# Substitutions in a nanobody designed against a DUF424 family protein

The target is a DUF424 family protein from Thermoprotei.

Target sequence: MYAYVKKYYEGGDVVVLAVCDEEVLGKVLREGEVVLDISKEFFNGFKTHVDDIPYLLEGAVSAVLVGDNVVRKAIEAGYIHPEAVLTVCNVPYAYFVKI

Starting nanobody, numbered sequentially along the chain: QVQLQESGGGLVQAGGSLRLSCAASGGSLSHFHTAWFRQAPGKAREFAAGISWNGSSTDYEDSVKGRFTISRDNAKNTMYLQMNSLKPEDTAVYYCAAAFPFFRYLARIEESAAYWGKGTQVTVSS

Predicted complex (target, then binder):
Amino acid sequence: MYAYVKKYYEGGDVVVLAVCDEEVLGKVLREGEVVLDISKEFFNGFKTHVDDIPYLLEGAVSAVLVGDNVVRKAIEAGYIHPEAVLTVCNVPYAYFVKI
Amino acid sequence: QVQLQESGGGLVQAGGSLRLSCAASGGSLSHFHTAWFRQAPGKAREFAAGISWNGSSTDYEDSVKGRFTISRDNAKNTMYLQMNSLKPEDTAVYYCAAAFPFFRYLARIEESAAYWGKGTQVTVSS
Repeated sequence: MYAYVKKYYEGGDVVVLAVCDEEVLGKVLREGEVVLDISKEFFNGFKTHVDDIPYLLEGAVSAVLVGDNVVRKAIEAGYIHPEAVLTVCNVPYAYFVKI
Repeated sequence: QVQLQESGGGLVQAGGSLRLSCAASGGSLSHFHTAWFRQAPGKAREFAAGISWNGSSTDYEDSVKGRFTISRDNAKNTMYLQMNSLKPEDTAVYYCAAAFPFFRYLARIEESAAYWGKGTQVTVSS
């Protein structure tokens, strides 16, 4: 299971981590009035195994996560509460901001 | 941690102009869609204007089109709302918001807004 990750820096800190499952990169998901755009411009940085995601999240001030695998890893690592997960077209997504 | 601070609100006569600013600290706005929302007394907060994270698109609520202009200056880490031809109906608290850019439509970013300002009062007298 692979994910795409893009890091956004302010100085030496990762201030946003954009993470999505490999299979959802570049998709536009439409459900009613909601349109989720998993754009390559925002998400396509480097490809990594989903087991690396918890470690990458540790270093990030905030993150956005799209897909079953990356959301599950973030829940397992304690970054996302399961009740905070949203869905579009049965694809889960979530985000967090560290205080 | 991004912190948002609005300024530029105040009292203005109908037909007048104001320019609101939303200054960010603790992080760059360039990673987020940003928008202005407004809340009139006794009403729900509603979208007024938005600008995409990369600046490629803007969107406006119909009642403000042609009168309001949203812009962003990344060098100053600040978003602006130029409000012209103000009407009493524009009276509201105006909030700036920043959201991760996975909603395509800027009017929908309220549901995913990661950061909100405290608001600035705009009062338009007749």

All structures and effects on binding described here are computed predictions, not measurements.

Mutant 1. The substitution S56R alters Ser56 in the binder's CDR2, a residue with no steady contact with the target. One would expect this mutant to bind more tightly than the starting design. Arg56 forms a salt bridge with Glu41 on a target helix. A longer polar side chain may suit this position, although the contacts do not establish how much the charge itself contributes. S56R is carried forward.

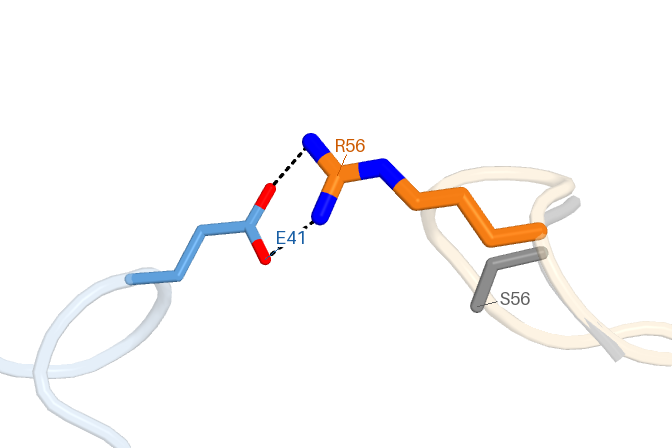
S56R beside target Glu41, with the old side chain in gray, the new one in orange and target residues in blue. Each close-up shows one of several predicted models, with close polar atoms joined by dashes; some don't hold up in repeat predictions, and the text doesn't count them.

Mutant 2. F100I replaces Phe100 in CDR3, whose ring rests against the target's strand residues Val16, Ser62, Val64, Tyr95 and Val97. The predicted verdict is a large loss relative to the best design so far. No reliable pose emerges, so new contacts cannot be assigned. Isoleucine is hydrophobic, but its shorter, branched side chain probably cannot cover the same surface as a flat ring. Phe100 stays.

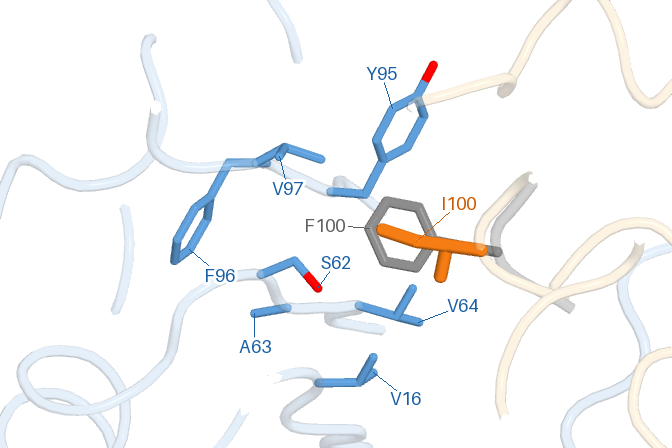
F100I with target Val16, Ser62, Val64, Tyr95 and Val97.

Mutant 3. Y105N changes CDR3 Tyr105, which hydrogen-bonds to target Arg30 and lies against Val35. With this substitution, the complex is predicted to be about as stable as before. Asn105 keeps the Val35 contact and hydrogen-bonds to the backbone of target Glu33 instead. One polar contact apparently substitutes for another, and the ring seems dispensable. The substitution is not adopted.

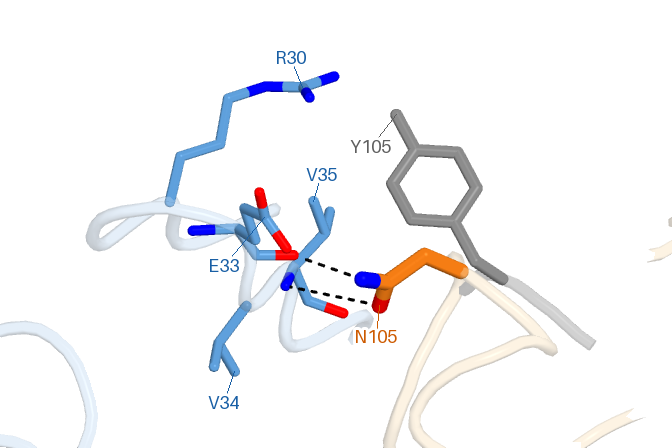
Y105N with target Arg30, Glu33, Val34 and Val35.

Mutant 4. Y115H replaces CDR3 Tyr115, which packs against target Val97. The mutant's predicted affinity falls below that of the best design so far. His115 still touches Val97, but a smaller, more polar ring may cover this nonpolar side chain less well. Elsewhere, binder Glu111 loses its backbone hydrogen bond to target Tyr95, though mutant 3 loses that bond without evident cost. Tyr115 is retained.

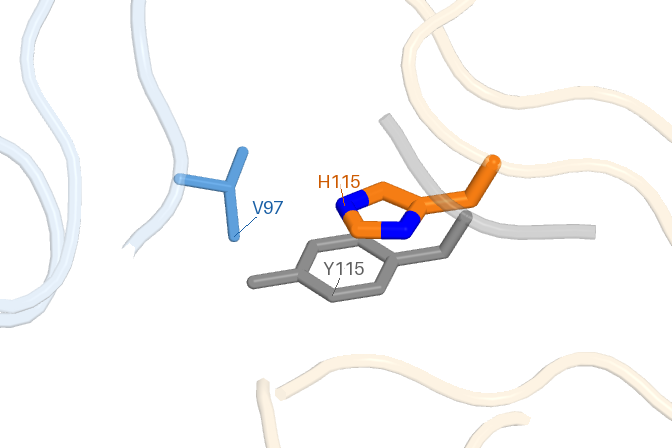
Y115H beside target Val97.

Mutant 5. F100W puts a larger aromatic side chain at binder position 100, where phenylalanine spans the target patch around Val16, Val64 and Tyr95. In the model, this binder engages the target less tightly than the best design so far. Trp100 reaches the same target residues, but binder Phe103 loses contact with target Val34, and binder Arg108 loses its salt bridge to Glu33. The bulkier ring probably fits only by shifting the surrounding loop. Phe100 is kept.

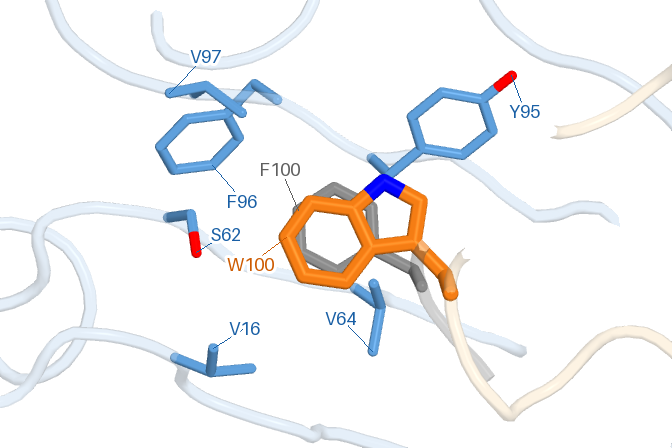
F100W with target Val16, Ser62, Val64, Tyr95 and Val97.

Mutant 6. F102L alters CDR3 Phe102, which touches target Leu36, Val64, Tyr93 and Tyr95 and forms a backbone-to-backbone hydrogen bond with Asp37. Computationally, the mutant binds far more favorably than the best design so far. Leu102 preserves the backbone bond and the contacts with Leu36 and Tyr93, while exchanging Val64 and Tyr95 for Phe43 and Val66. Binder Phe100 also gains contact with target Ala63. Leucine probably fits this hydrophobic pocket better than a rigid ring does, letting the loop settle more closely. F102L joins S56R in the best design so far.

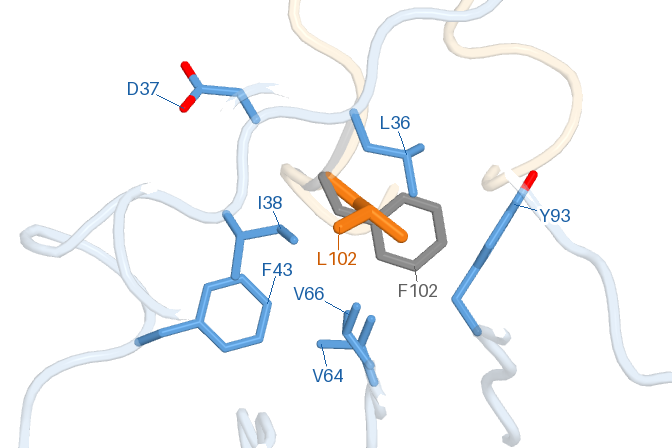
F102L with target Leu36, Asp37, Phe43, Val64, Val66 and Tyr93.

Mutant 7. S112E lengthens CDR3 Ser112, which only grazes target Tyr95. One would expect the mutant to bind about as tightly as the best design so far. Glu112 hydrogen-bonds to target Tyr93 and Tyr95, but binder Phe103 loses its packing against Leu36 and Tyr93, and Phe100 loses Ala63. The new bonds may be offset by these losses or by the cost of drawing a carboxylate out of water. Ser112 stays.

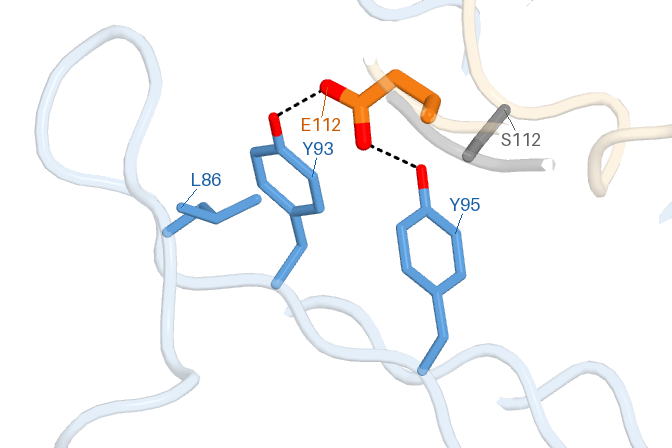
S112E with target Leu86, Tyr93 and Tyr95.

Mutant 8. A99G removes the methyl group of CDR3 Ala99, which has no persistent contact with the target. The computed verdict is neutral. Gly99 makes no steady contact either. The salt bridge between binder Arg108 and target Glu33 disappears, which suggests that this pairing contributes little. The substitution is not carried forward.

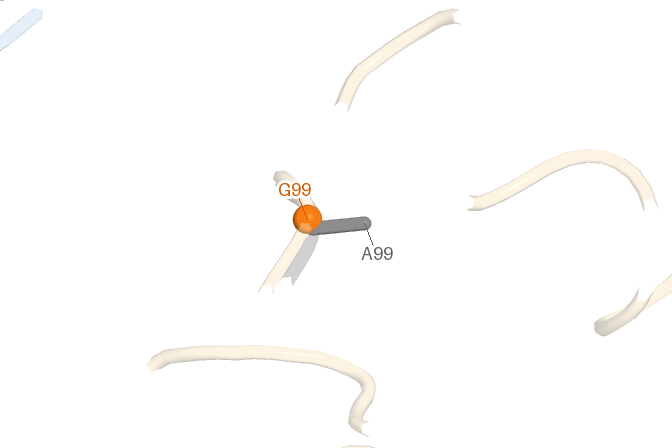
A99G, with no target residue near enough to be drawn.

Mutant 9. R56Q removes the charge from CDR2 Arg56, the salt-bridge partner of target Glu41. If the binder acquires this substitution, the modelled complex is about as stable as before. Gln56 has no steady target contact, while binder Tyr105 gains a hydrogen bond to target Arg30. The salt bridge thus appears dispensable in this background, and the contacts do not fully explain the earlier advantage of arginine over serine. Arg56 remains.

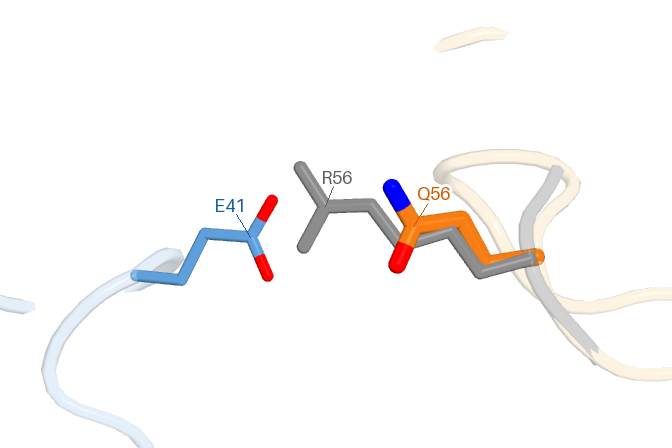
R56Q beside target Glu41.

Mutant 10. F100D introduces a carboxylate in place of binder Phe100, which now contacts target Val16, Ser62, Ala63, Val64, Tyr95 and Val97. Predicted affinity sinks far below that of the best design so far. The complex cannot be modelled with confidence. Aspartate probably both leaves the largely nonpolar patch uncovered and resists burial against it. Phe100 is retained.

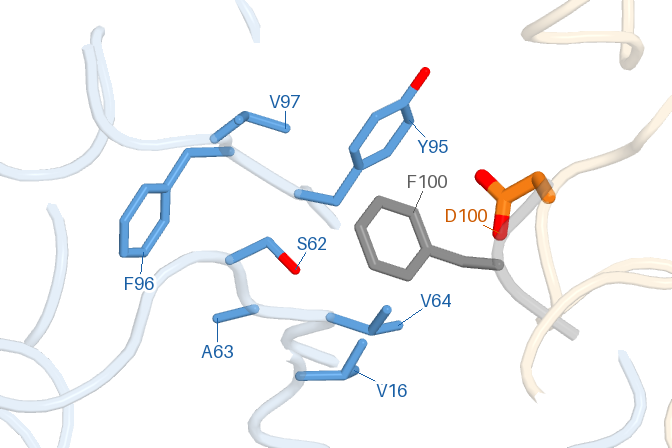
F100D with target Val16, Ser62, Ala63, Val64, Tyr95 and Val97.

Mutant 11. F100I is tested again, now alongside Leu102, replacing the ring that covers the target's strands from Val16 across to Val97. This binder is predicted to engage the target far less tightly than the best design so far. Ile100 touches only Val64, and binder Leu102 loses contact with target Phe43. Hydrophobicity alone seems insufficient here without the reach and shape of the ring. The substitution is rejected.

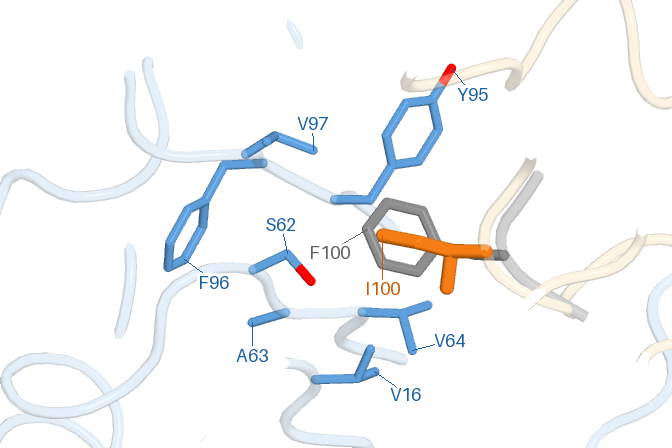
F100I in the Leu102 background, with target Val16, Ser62, Ala63, Val64, Tyr95 and Val97.

Mutant 12. R104I replaces CDR3 Arg104, which packs against target Val28, Val35 and Asp37, forms a salt bridge with Asp37, and shares a backbone hydrogen bond with Val35. Computationally, the mutant binds comparably to the best design so far. Ile104 gives up the salt bridge and Val28 but keeps the backbone bond and the packing against Val35 and Asp37. Main-chain pairing with this target strand probably matters more than charge, although new contacts from binder Glu111 to target Leu86 and Tyr93 may also compensate. Arg104 stays.

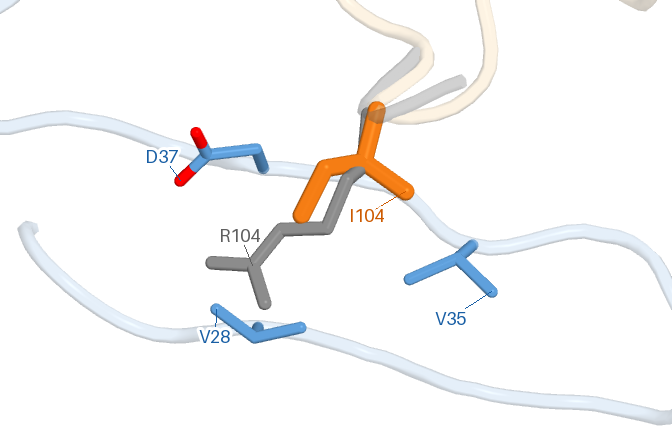
R104I with target Val28, Val35 and Asp37.

Mutant 13. E111D shortens CDR3 Glu111, whose backbone hydrogen-bonds to target Tyr95. The mutant is expected to bind about as tightly as the best design so far. Asp111 makes the same bond, and no other contact changes. An interaction made through the main chain is plausibly indifferent to a small change in side-chain length. Glu111 is kept.

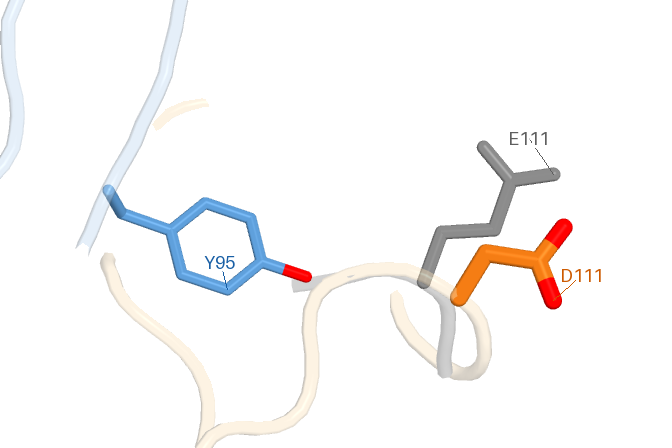
E111D beside target Tyr95.

Mutant 14. F100N places a neutral amide at binder position 100, where the phenyl ring contacts the patch that includes target Val16, Val64, Tyr95 and Val97. The prediction is a large loss. Asn100 touches only Val64, while binder Phe32 and Tyr115 lose their contacts with Val16 and Val97, respectively. Charge is therefore unlikely to be the whole problem with aspartate, and the ring may help hold neighboring binder residues against the target. Phe100 remains.

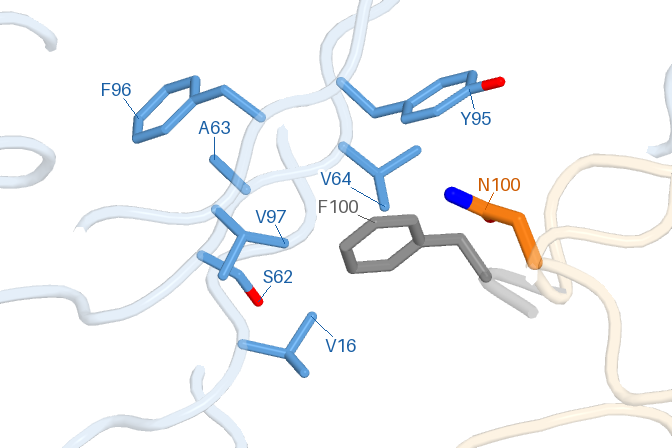
F100N with target Val16, Ser62, Ala63, Val64, Tyr95 and Val97.

Mutant 15. F103L alters CDR3 Phe103, which lies against target Val34, Leu36 and Tyr93. With this substitution, the complex is predicted to be more stable than that of the best design so far. Leu103 only brushes Val34, Val35, Leu36 and Tyr95. However, binder Leu102 gains contact with Tyr95, and binder Glu111 trades its backbone bond to Tyr95 for packing and a hydrogen bond with Tyr93. The benefit is probably indirect, with the smaller side chain making room for other residues to approach the target's tyrosines. F103L is carried forward with S56R and F102L.

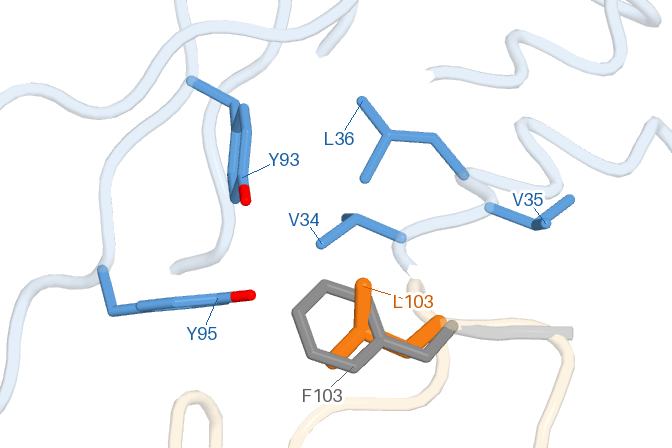
F103L with target Val34, Val35, Leu36, Tyr93 and Tyr95.

Mutant 16. F100S substitutes a small hydroxyl-bearing side chain for binder Phe100, which still covers target Val16, Ser62, Ala63, Val64, Tyr95 and Val97. Computed affinity drops far below that of the best design so far. Ser100 touches only Tyr95, binder Phe32 loses Val16, and binder Glu111 loses its contacts with Tyr93. Serine is presumably too small and polar to fill the space the ring leaves. Phe100 is retained.

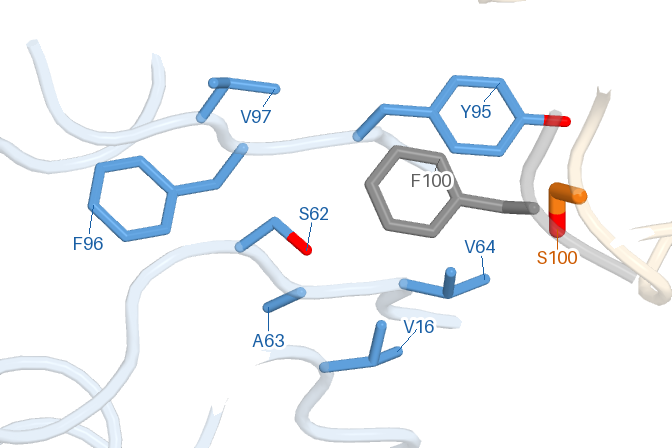
F100S with target Val16, Ser62, Ala63, Val64, Tyr95 and Val97.

Mutant 17. S112R places a long cationic side chain at CDR3 position 112, where serine now rests against target Tyr95. The modelled binder engages the target less tightly than the best design so far. Arg112 touches Leu86, hydrogen-bonds to Tyr93 and makes a backbone hydrogen bond with Tyr95. Meanwhile, binder Glu111 loses its contacts with Tyr93, and Leu102 loses Tyr95. Like glutamate at this position, arginine seems to gain contacts at the expense of other binder residues, here at a net cost. Ser112 stays.

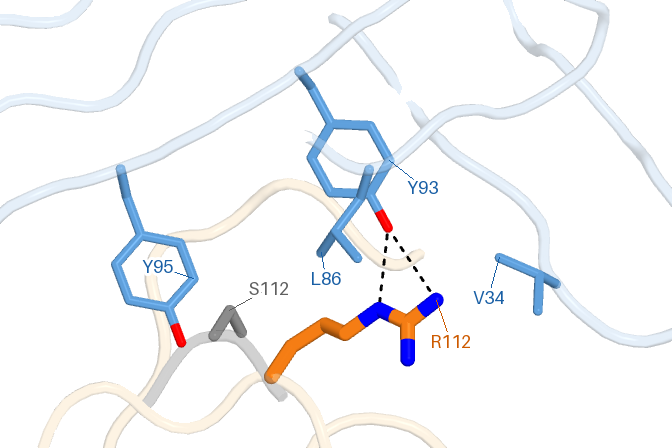
S112R with target Val34, Leu86, Tyr93 and Tyr95.

The best design overall is mutant 15, which carries S56R, F102L and F103L. Its interface is modelled with confidence, and it is predicted to bind far better than the starting nanobody.

Final sequence: QVQLQESGGGLVQAGGSLRLSCAASGGSLSHFHTAWFRQAPGKAREFAAGISWNGRSTDYEDSVKGRFTISRDNAKNTMYLQMNSLKPEDTAVYYCAAAFPLLRYLARIEESAAYWGKGTQVTVSS

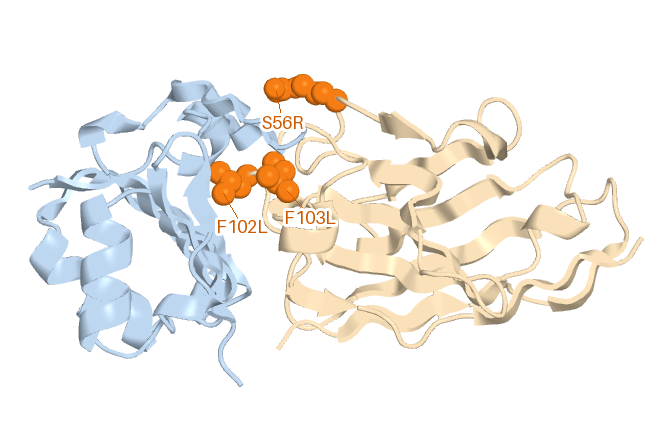
The final complex, with the target in pale blue, the binder in pale orange and the side chains that differ from the start as orange spheres.

Against this target, the predictions favor a CDR3 that fits nonpolar side chains closely to the target's strands. Binder position 100 calls for phenylalanine over the patch around target Val16, Val64, Tyr95 and Val97. Tryptophan is predicted to weaken binding, and isoleucine, aspartate, asparagine and serine to weaken it greatly. Leucine is favored over phenylalanine at position 102, in the pocket lined by target Leu36, Phe43, Val66 and Tyr93, and also at position 103, where less bulk appears to help nearby residues. Tyrosine is preferred to histidine at position 115, against target Val97.

The backbone hydrogen bonds from binder positions 102 and 104 to target Asp37 and Val35 persist when those side chains change and appear worth preserving. Individual salt bridges seem less important. Arginine is favored over serine at position 56, near target Glu41, but glutamine does about as well as arginine, and positions 99, 104, 105 and 111 tolerate the substitutions tested. The predictions argue chiefly against losing or enlarging the ring at position 100, and against crowding the target's Tyr93 and Tyr95 with arginine at position 112.